Student: How does a binder grip a helical surface where greasy methionine, leucine and valine sit among glutamines that need hydrogen-bond partners, with acidic residues at one edge? That is the site on this target, a DUF2076 domain-containing protein from Azospirillum.

The target sequence is: MDQTERQIIDDLFAKLRQAEAQSGPRDPQAEAHIRDTIARQPGAPYLMAQAIVMLEQALAVSQNQNQELERQLQERPAAAAGGGGIFGGLFGGGAATE

The starting nanobody is: QVQLQESGGGLVQPGGSLRLSCAASGSISGGLLMGWYRQPPGKQREWVANIISPTYKLYADSVKGRFAISRDNAKNTVYLQMNDLKPEDTAVYYCNAWEGWENSWGQGTQVTVSS

Folding the sequences together gives this model.
């Protein structure tokens, strides 16, 4: 595992440590169920982390496109940068669980 | 690092369909997650779709209901079925993959929807 890969993993878990420090109590039943589910599928945390990184890339691209479209609407003649949709809202609900 | 090769692009009339493919080759030891992006002429790259599992797929709003992503795990190949194509779907379509913690991009395949 090289330094770039280590940094990607470490950055994700730094965000999670900060979120844990700022959040209130967790739901005890959900936490126990997640723990038991992971025990039955030990590879799940790896896949969850990989998926979060991939989905963060998709979100970042979508947010850049949205910001560019908003800037161009202010300047009318240069509107319409790209055709991609704004996705983050739906996954944003799911991303609150990241 | 994996190598990604897209295929299936071309010229199609509005309302038509195309199926894109992207085959991943090379050493795959850290898990492989795949998706599609596109770059319209003169514009920034846009996200199109990701597939995490057969039941966990995500789409940009502009393609939802018209495009379908799928994957053949035995071939490490992802597909994008594009239906009801519109001129605004004209772009170079790029396959994207995470193999382990390495991000890779294909060379792109041109899709042109002529009005």
């Amino acid at each position: 595992m090289d330094q770039t890969e280590r940094q990607i993993i470490d950055d994700l878990f730094a965000k999670l440590r900060q979120a844990e420090a700022q959040s209130g109590p967790r739901d005890p039943q959900a936490e126990a169920h997640i723990r038991d589910t992971i025990a039955r599928q030990p590879g799940a945390p790896y896949l969850m982390a990989q998926a979060i990184v991939m989905l963060e890339q998709a979100l970042a691209v979508s947010q850049n496109q949205n910001q560019e479209l908003e800037r161009q609407l202010q300047e009318r003649p240069a509107a319409a940068a790209g055709g991609g949709g704004i996705f983050g809202g739906l996954f944003g609900g799911g991303a609150a669980t990241e | 690092q994996v190598q990604l090769q897209e295929s299936g692009g071309g010229l199609v009339q509005p309302g038509g369909s195309l199926r894109l493919s992207c085959a991943a080759s090379g050493s795959i030891s850290g898990g492989l997650l795949m998706g599609w992006y596109r770059q319209p002429p003169g514009k920034q790259r846009e996200w199109v779709a990701n597939i995490i599992s057969p039941t966990y797929k995500l789409y940009a709003d502009s393609v939802k209901g018209r495009f379908a992503i799928s994957r053949d795990n035995a071939k490490n190949t992802v597909y994008l079925q594009m239906n009801d194509l519109k001129p605004e779907d004209t772009a170079v379509y790029y396959c994207n993959a995470w193999e382990g913690w390495e991000n890779s991009w294909g060379q792109g395949t041109q899709v042109t929807v002529s009005s």

Tutor: It has to cover the greasy parts without stranding the polar ones. Every structure and outcome here is computed rather than measured, reflecting how a structure predictor rates the interface. Numbering runs sequentially along each chain, not by an antibody scheme.

At the start, the nanobody's CDR1 loop meets the target around Gln50, CDR2 covers Met54 and Leu55, and CDR3 stretches from Glu5 to Gln57. The framework extends the contact to the target's Gln65.

Student: What happens with the swaps L58I and R102 in place of glutamate, that is, E102R?

Tutor: Predicted binding is improved. In CDR3, Glu102 sits near the like charge of the target's Glu5, whereas Arg102 forms salt bridges with Asp2 and Glu5. In CDR2, Ile58 keeps leucine's contact with the target's Leu55, though Ile52 loses its own. Relieving repulsion is a plausible cause, but neither swap is tested alone. This mutant becomes the working design.

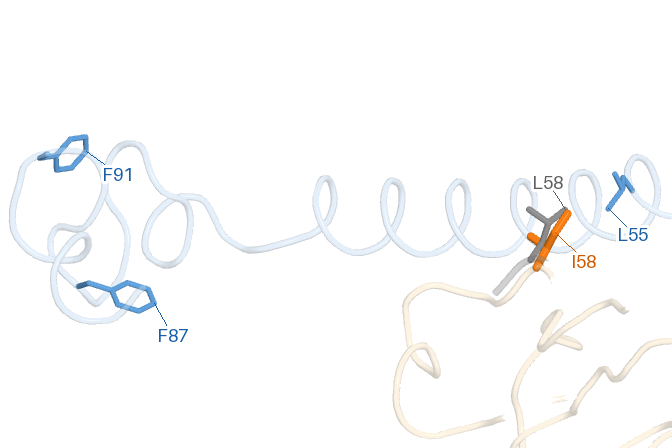
L58I beside the target's Leu55, Phe87 and Phe91, with the old side chain gray, the new one orange and target residues blue. Each close-up shows one of several predicted models, with close polar atoms joined by dashes; the description keeps to bonds found in a majority of the models.

Student: How about I58W with R102D?

Tutor: Predicted affinity falls sharply, and the mutant has no reliable placement. Aspartate presumably restores the repulsion at the target's Asp2 and Glu5, while tryptophan may be too bulky where isoleucine meets Leu55.

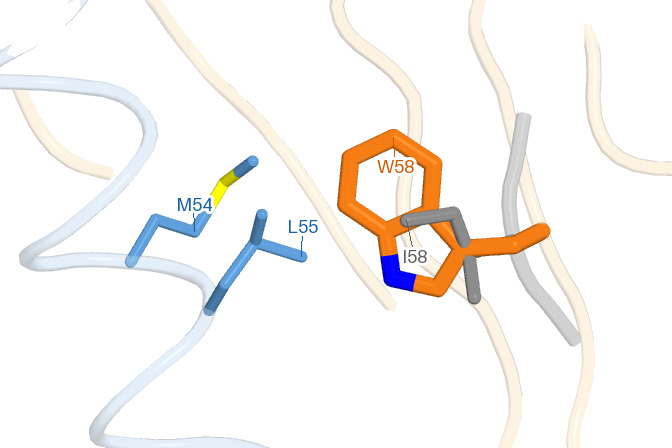
I58W near the target's Met54 and Leu55.

Student: And N50M with I52Y, both in CDR2?

Tutor: That mutant is far inferior by the score. Both original residues rest against the target's Met54. Larger replacements could crowd it, but there is no trustworthy pose to check.

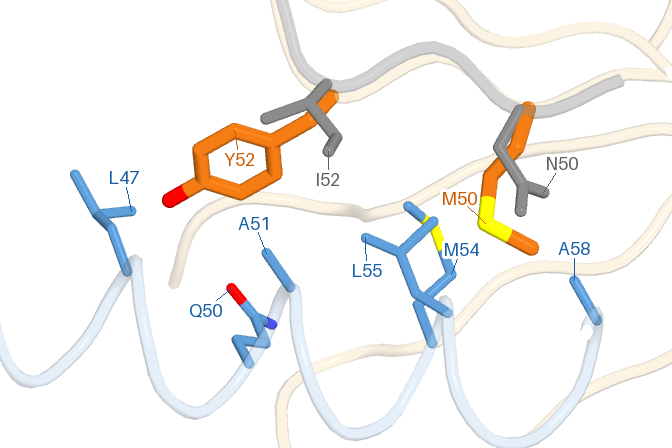
I52Y and N50M overlaid on the earlier pose, near the target's Ala51, Met54 and Leu55.

Student: What do L32R and I52L do?

Tutor: Predicted binding is greatly reduced, with no convincing pose. Leu32 in CDR1 only grazes the target's Gln50, and leucine seems a mild replacement for Ile52 against Met54. The contacts don't explain so large a loss.

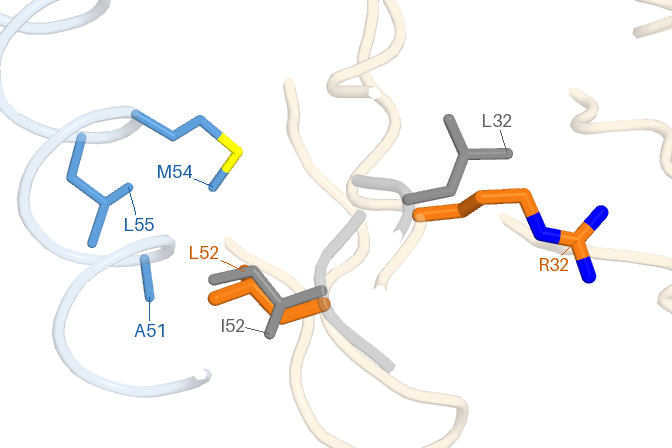
I52L and L32R with the target's Ala51, Met54 and Leu55.

Student: What about N96Q and N103S in CDR3?

Tutor: The modelled interface deteriorates badly. Both asparagines hydrogen-bond to the target's Gln57; Gln96 still does, but Ser103 hardly reaches it. The binder's Gly31, Tyr37 and Trp101 also lose hydrogen bonds to Gln50, Gln57 and Tyr46 respectively, although Trp101 gains contact with Ile8. This polar network seems sensitive to side-chain length.

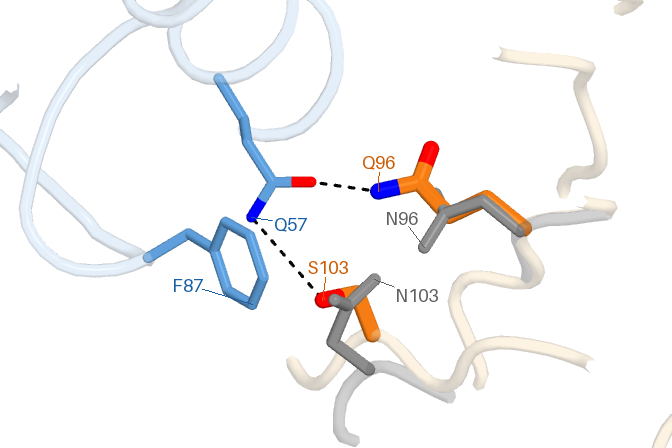
N96Q and N103S near the target's Gln57 and Phe87, with the old binder overlaid on the new pose.

Student: Suppose CDR1 takes G31F and L33V?

Tutor: Predicted affinity falls steeply, and no dependable pose emerges. Gly31 bonds through its backbone to the target's Gln50, while Leu33 nestles against Gln50, Ala51 and Met54. Phenylalanine may obstruct that close approach, and valine may be too short.

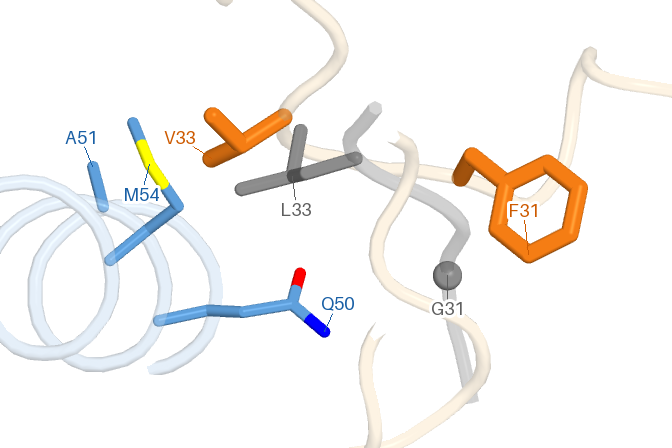
L33V and G31F beside the target's Gln50, Ala51 and Met54.

Student: How does L33N with R102H fare?

Tutor: By the score it is much inferior, and its placement is uncertain. Asparagine puts a polar amide where leucine covers the target's Ala51 and Met54. Histidine, being mostly neutral, probably cannot sustain arginine's salt bridges.

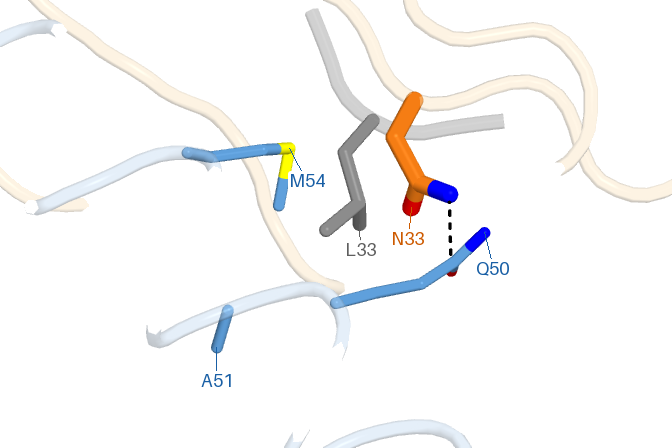
L33N with the target's Gln50, Ala51 and Met54.

Student: And L33H with N103L?

Tutor: Predicted binding is heavily reduced, again without a settled pose. Leu103's side chain cannot replace asparagine's hydrogen bond to the target's Gln57, and a polar ring at binder position 33 may fit poorly against Met54.

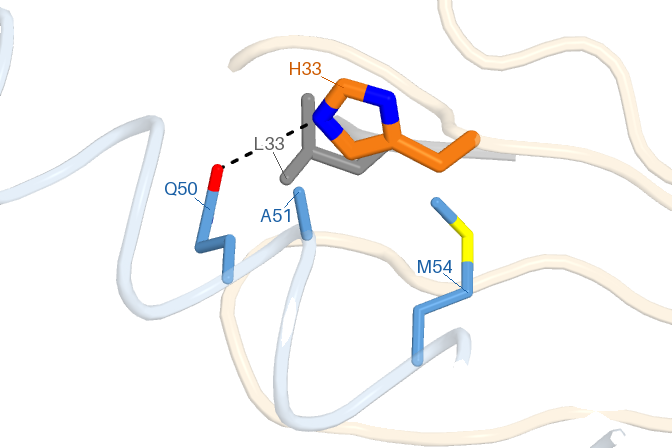
L33H near the target's Gln50, Ala51 and Met54.

Student: What comes of G31K and I52M?

Tutor: There is a large fall in predicted affinity, and no credible pose. Lysine might disturb the backbone bond to the target's Gln50, or flexible methionine might cover Met54 less snugly than branched isoleucine.

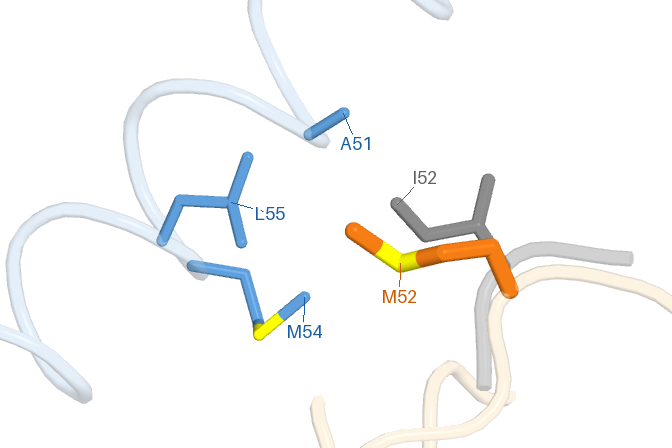
I52M beside the target's Ala51, Met54 and Leu55.

Student: What about Y56M with R102H?

Tutor: The mutant is inferior by the score. Tyr56 in CDR2 only brushes the target's Leu55, and Met56 makes no consistent contact. His102 gives up both salt bridges and scarcely meets the target's Glu5, which looks the likelier cost, though tyrosine could also matter.

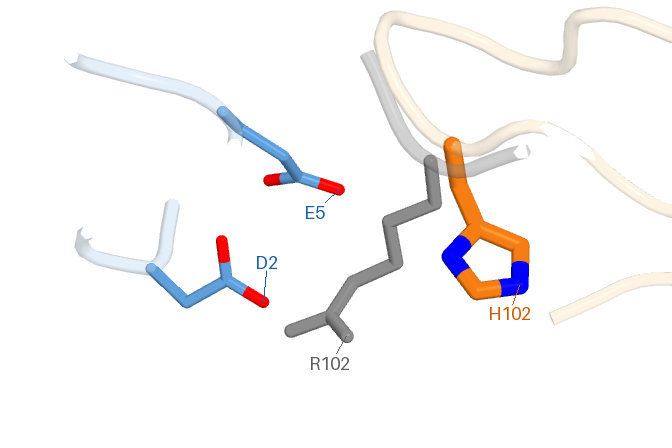
R102H with the target's Asp2 and Glu5.

Student: And L33Y with I58R?

Tutor: The modelled interface deteriorates severely. Tyr33 keeps leucine's partners and adds a hydrogen bond to the backbone of the target's Leu47. Arg58 nearly leaves the target's Leu55, which the binder's Ile52 now touches again. A charge may suit that greasy spot poorly, or tyrosine may be oversized; an extra hydrogen bond guarantees nothing.

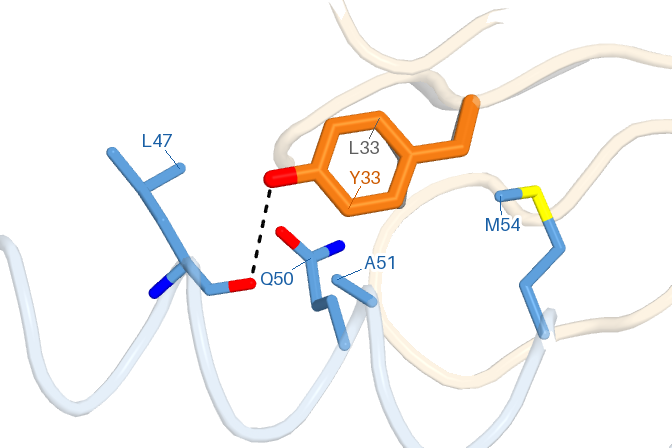
L33Y among the target's Leu47, Gln50, Ala51 and Met54.

Student: How do L33G and N50F turn out?

Tutor: Predicted binding is strongly reduced. Phe50 spreads beyond the target's Met54 to Leu55 and Ala58, but Gly33 loses almost all of leucine's packing. The binder's Gly30, Gly31 and Tyr37 each lose a hydrogen bond too. Apparently bulk in one place doesn't repay a hole in another.

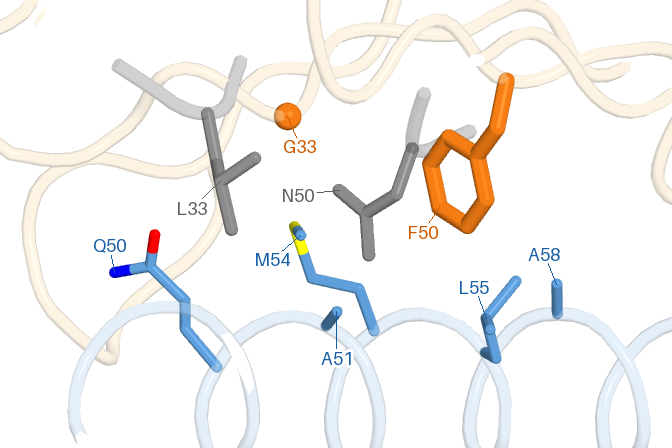
N50F and L33G with the target's Gln50, Met54, Leu55 and Ala58.

Student: What if CDR3 takes N96S and W98K?

Tutor: The result is far inferior by the score and cannot be placed reliably. Trp98 lies across the target's Val53, Met54 and Gln57, a surface that narrow, charged lysine is unlikely to cover. Serine may also fall short of Asn96's bond to Gln57.

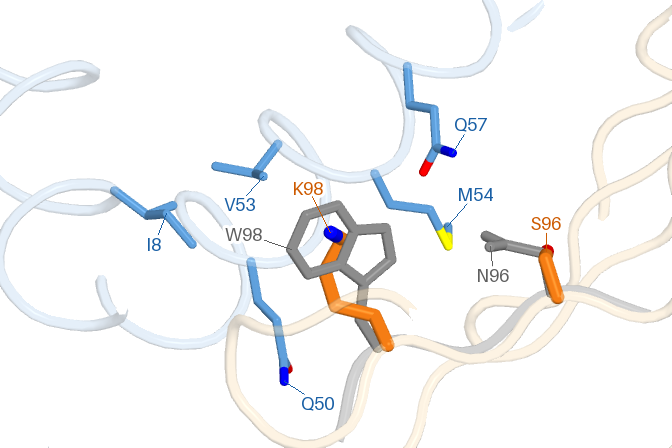
W98K and N96S near the target's Val53, Met54 and Gln57.

Student: And W98F with G100S?

Tutor: Predicted affinity falls a long way. The pose shifts, with Phe98 keeping the target's Val53 and Met54 but trading Gln57 for Gln50. Ser100 loses glycine's backbone bond to Gln50, and the binder's Gly30 and Gly31 lose their backbone bonds too. Either swap could be unseating the loops.

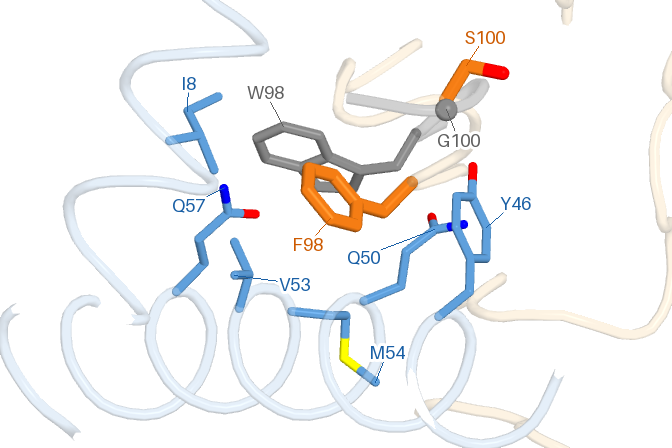
W98F and G100S beside the target's Gln50, Val53, Met54 and Gln57.

Student: What about L33M and N96G?

Tutor: Predicted binding is much reduced, leaving no clear pose. Glycine removes the amide that bonds to the target's Gln57. Methionine stays hydrophobic but may not reproduce leucine's fit against Ala51 and Met54.

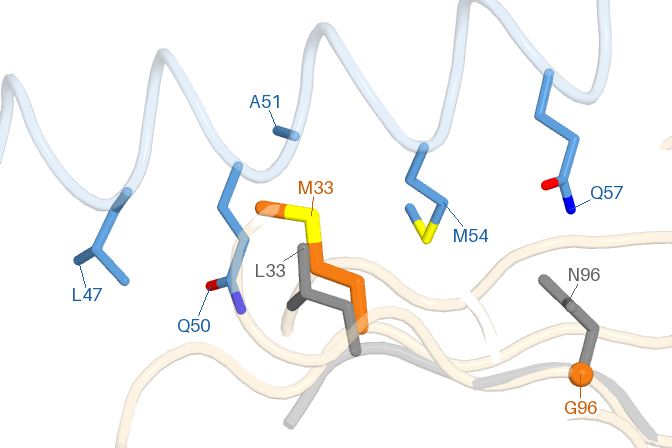
L33M and N96G overlaid on the earlier pose, near the target's Gln50, Ala51, Met54 and Gln57.

Student: How does G30S with N50T do?

Tutor: The modelled interface deteriorates greatly. Ser30 loses glycine's backbone bonds to the target's Tyr46 and Gln50. Thr50 touches Leu55 as well as Met54, but the binder's Ile52 comes off Met54. The trouble could lie in either loop.

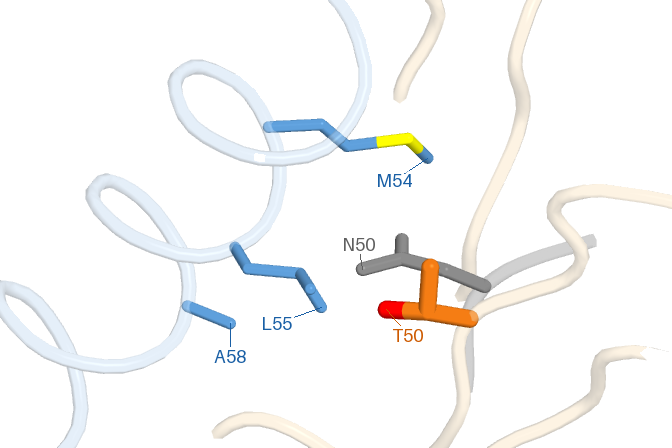
N50T with the target's Met54, Leu55 and Ala58.

Student: And W101F with R102K?

Tutor: Predicted affinity rises. Phe101 keeps tryptophan's packing against the target's Glu5, Ile9, Tyr46, Ala49, Gln50 and Val53, adding Ile8 and a backbone hydrogen bond to Glu5. Tryptophan's bond to Tyr46 disappears, as do both bonds from the binder's Gly30, and Lys102 rests against Glu5 without salt bridges. Perhaps the smaller ring fits well enough to outweigh those losses, but the swaps aren't separated. This is now the working design.

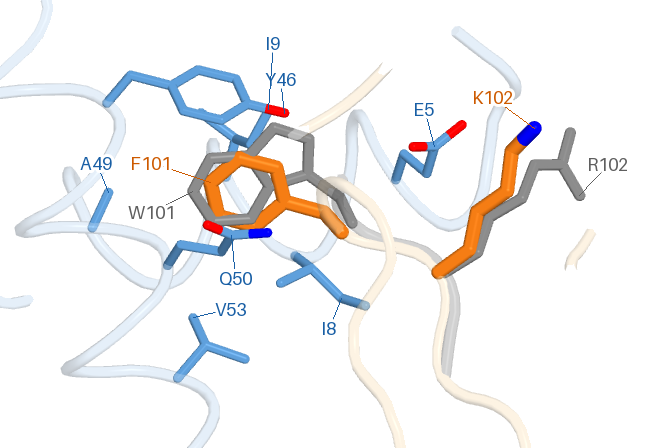
W101F and R102K near the target's Glu5, Ile8, Ile9 and Tyr46, with the old binder overlaid on the new pose.

Student: What do E99Q and N103Q do?

Tutor: Predicted binding is reduced. Binder position 99 skims the target's Glu5 and Gln50 either way. Gln103 bonds to Gln57, which Asn103 now only brushes, and Lys102 gains a salt bridge to Asp2. However, the pose shifts, costing the binder's Asn96 its bond to Gln57 and Tyr37 its packing against Ala58, apparently a poor trade.

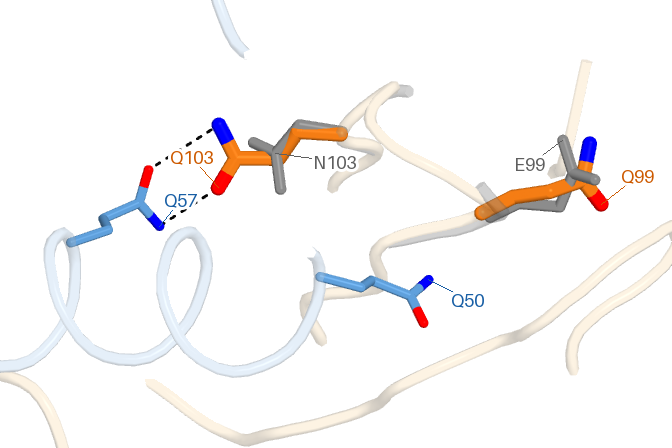
E99Q and N103Q by the target's Gln50 and Gln57, with the old binder overlaid on the new pose.

Student: How about N96A and G100D?

Tutor: That mutant is far inferior by the score. Ala96 abandons the target's Gln57. Asp100 exchanges glycine's bond to Gln50 for one to Tyr46, bringing negative charge near Glu5, which probably repels it. The pose shifts: the binder's Trp98 and Phe101 gain bonds to Gln50, but Gly31 and Tyr37 lose their hydrogen bonds.

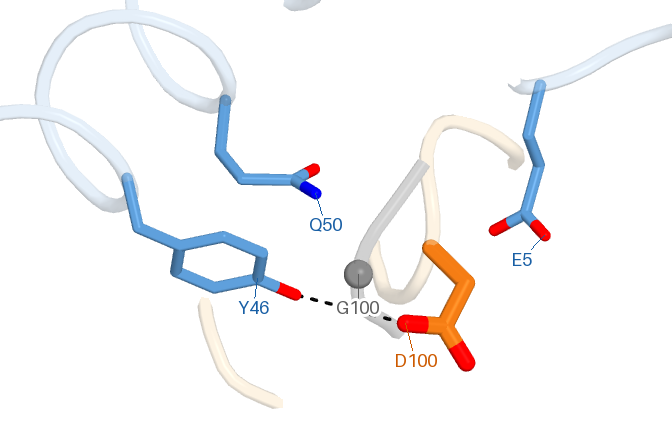
G100D beside the target's Glu5, Tyr46 and Gln50.

Student: Which design is best overall?

Tutor: The one carrying L58I, W101F and E102K relative to the start. It is superior to the start by the score, with moderate confidence in its predicted interface.

Its sequence is: QVQLQESGGGLVQPGGSLRLSCAASGSISGGLLMGWYRQPPGKQREWVANIISPTYKIYADSVKGRFAISRDNAKNTVYLQMNDLKPEDTAVYYCNAWEGFKNSWGQGTQVTVSS

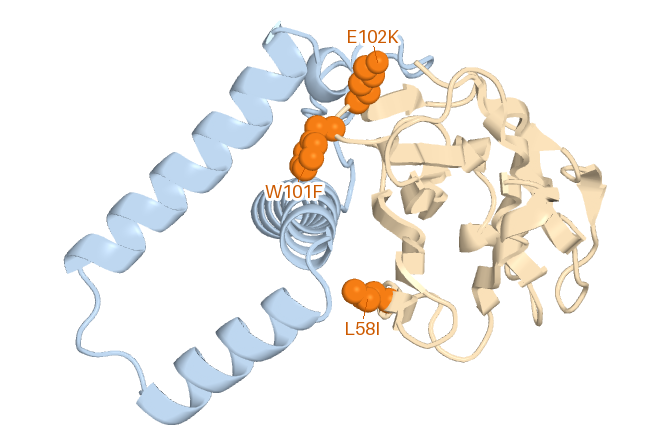
The whole final complex, with the target pale blue, the binder pale orange and side chains that differ from the start as orange spheres.

Student: So what does this target want from a binder?

Tutor: The predictions favor closely fitted packing at the center: binder Leu33, Asn50, Ile52 and Trp98 around the target's Met54, aliphatic Ile58 on Leu55, and aromatic Phe101 among Ile8, Ile9, Tyr46 and Val53. They also favor partners for the target's glutamines, with the backbones of Gly31 and Gly100 serving Gln50, and the side chains of Tyr37 and Asn96 serving Gln57. The framework's Glu46 and Trp47, never varied, meet the target's Gln65 and Ala58. At binder position 102, lysine or arginine suits the acidic edge.

Because the swaps come in pairs, advice on any one position is an inference. Still, the predictions argue against acids at binder positions 100 and 102, bulk or charge at 58, and replacing Leu33, Asn96 or the other residues that hold the target's Gln50, Met54 and Gln57.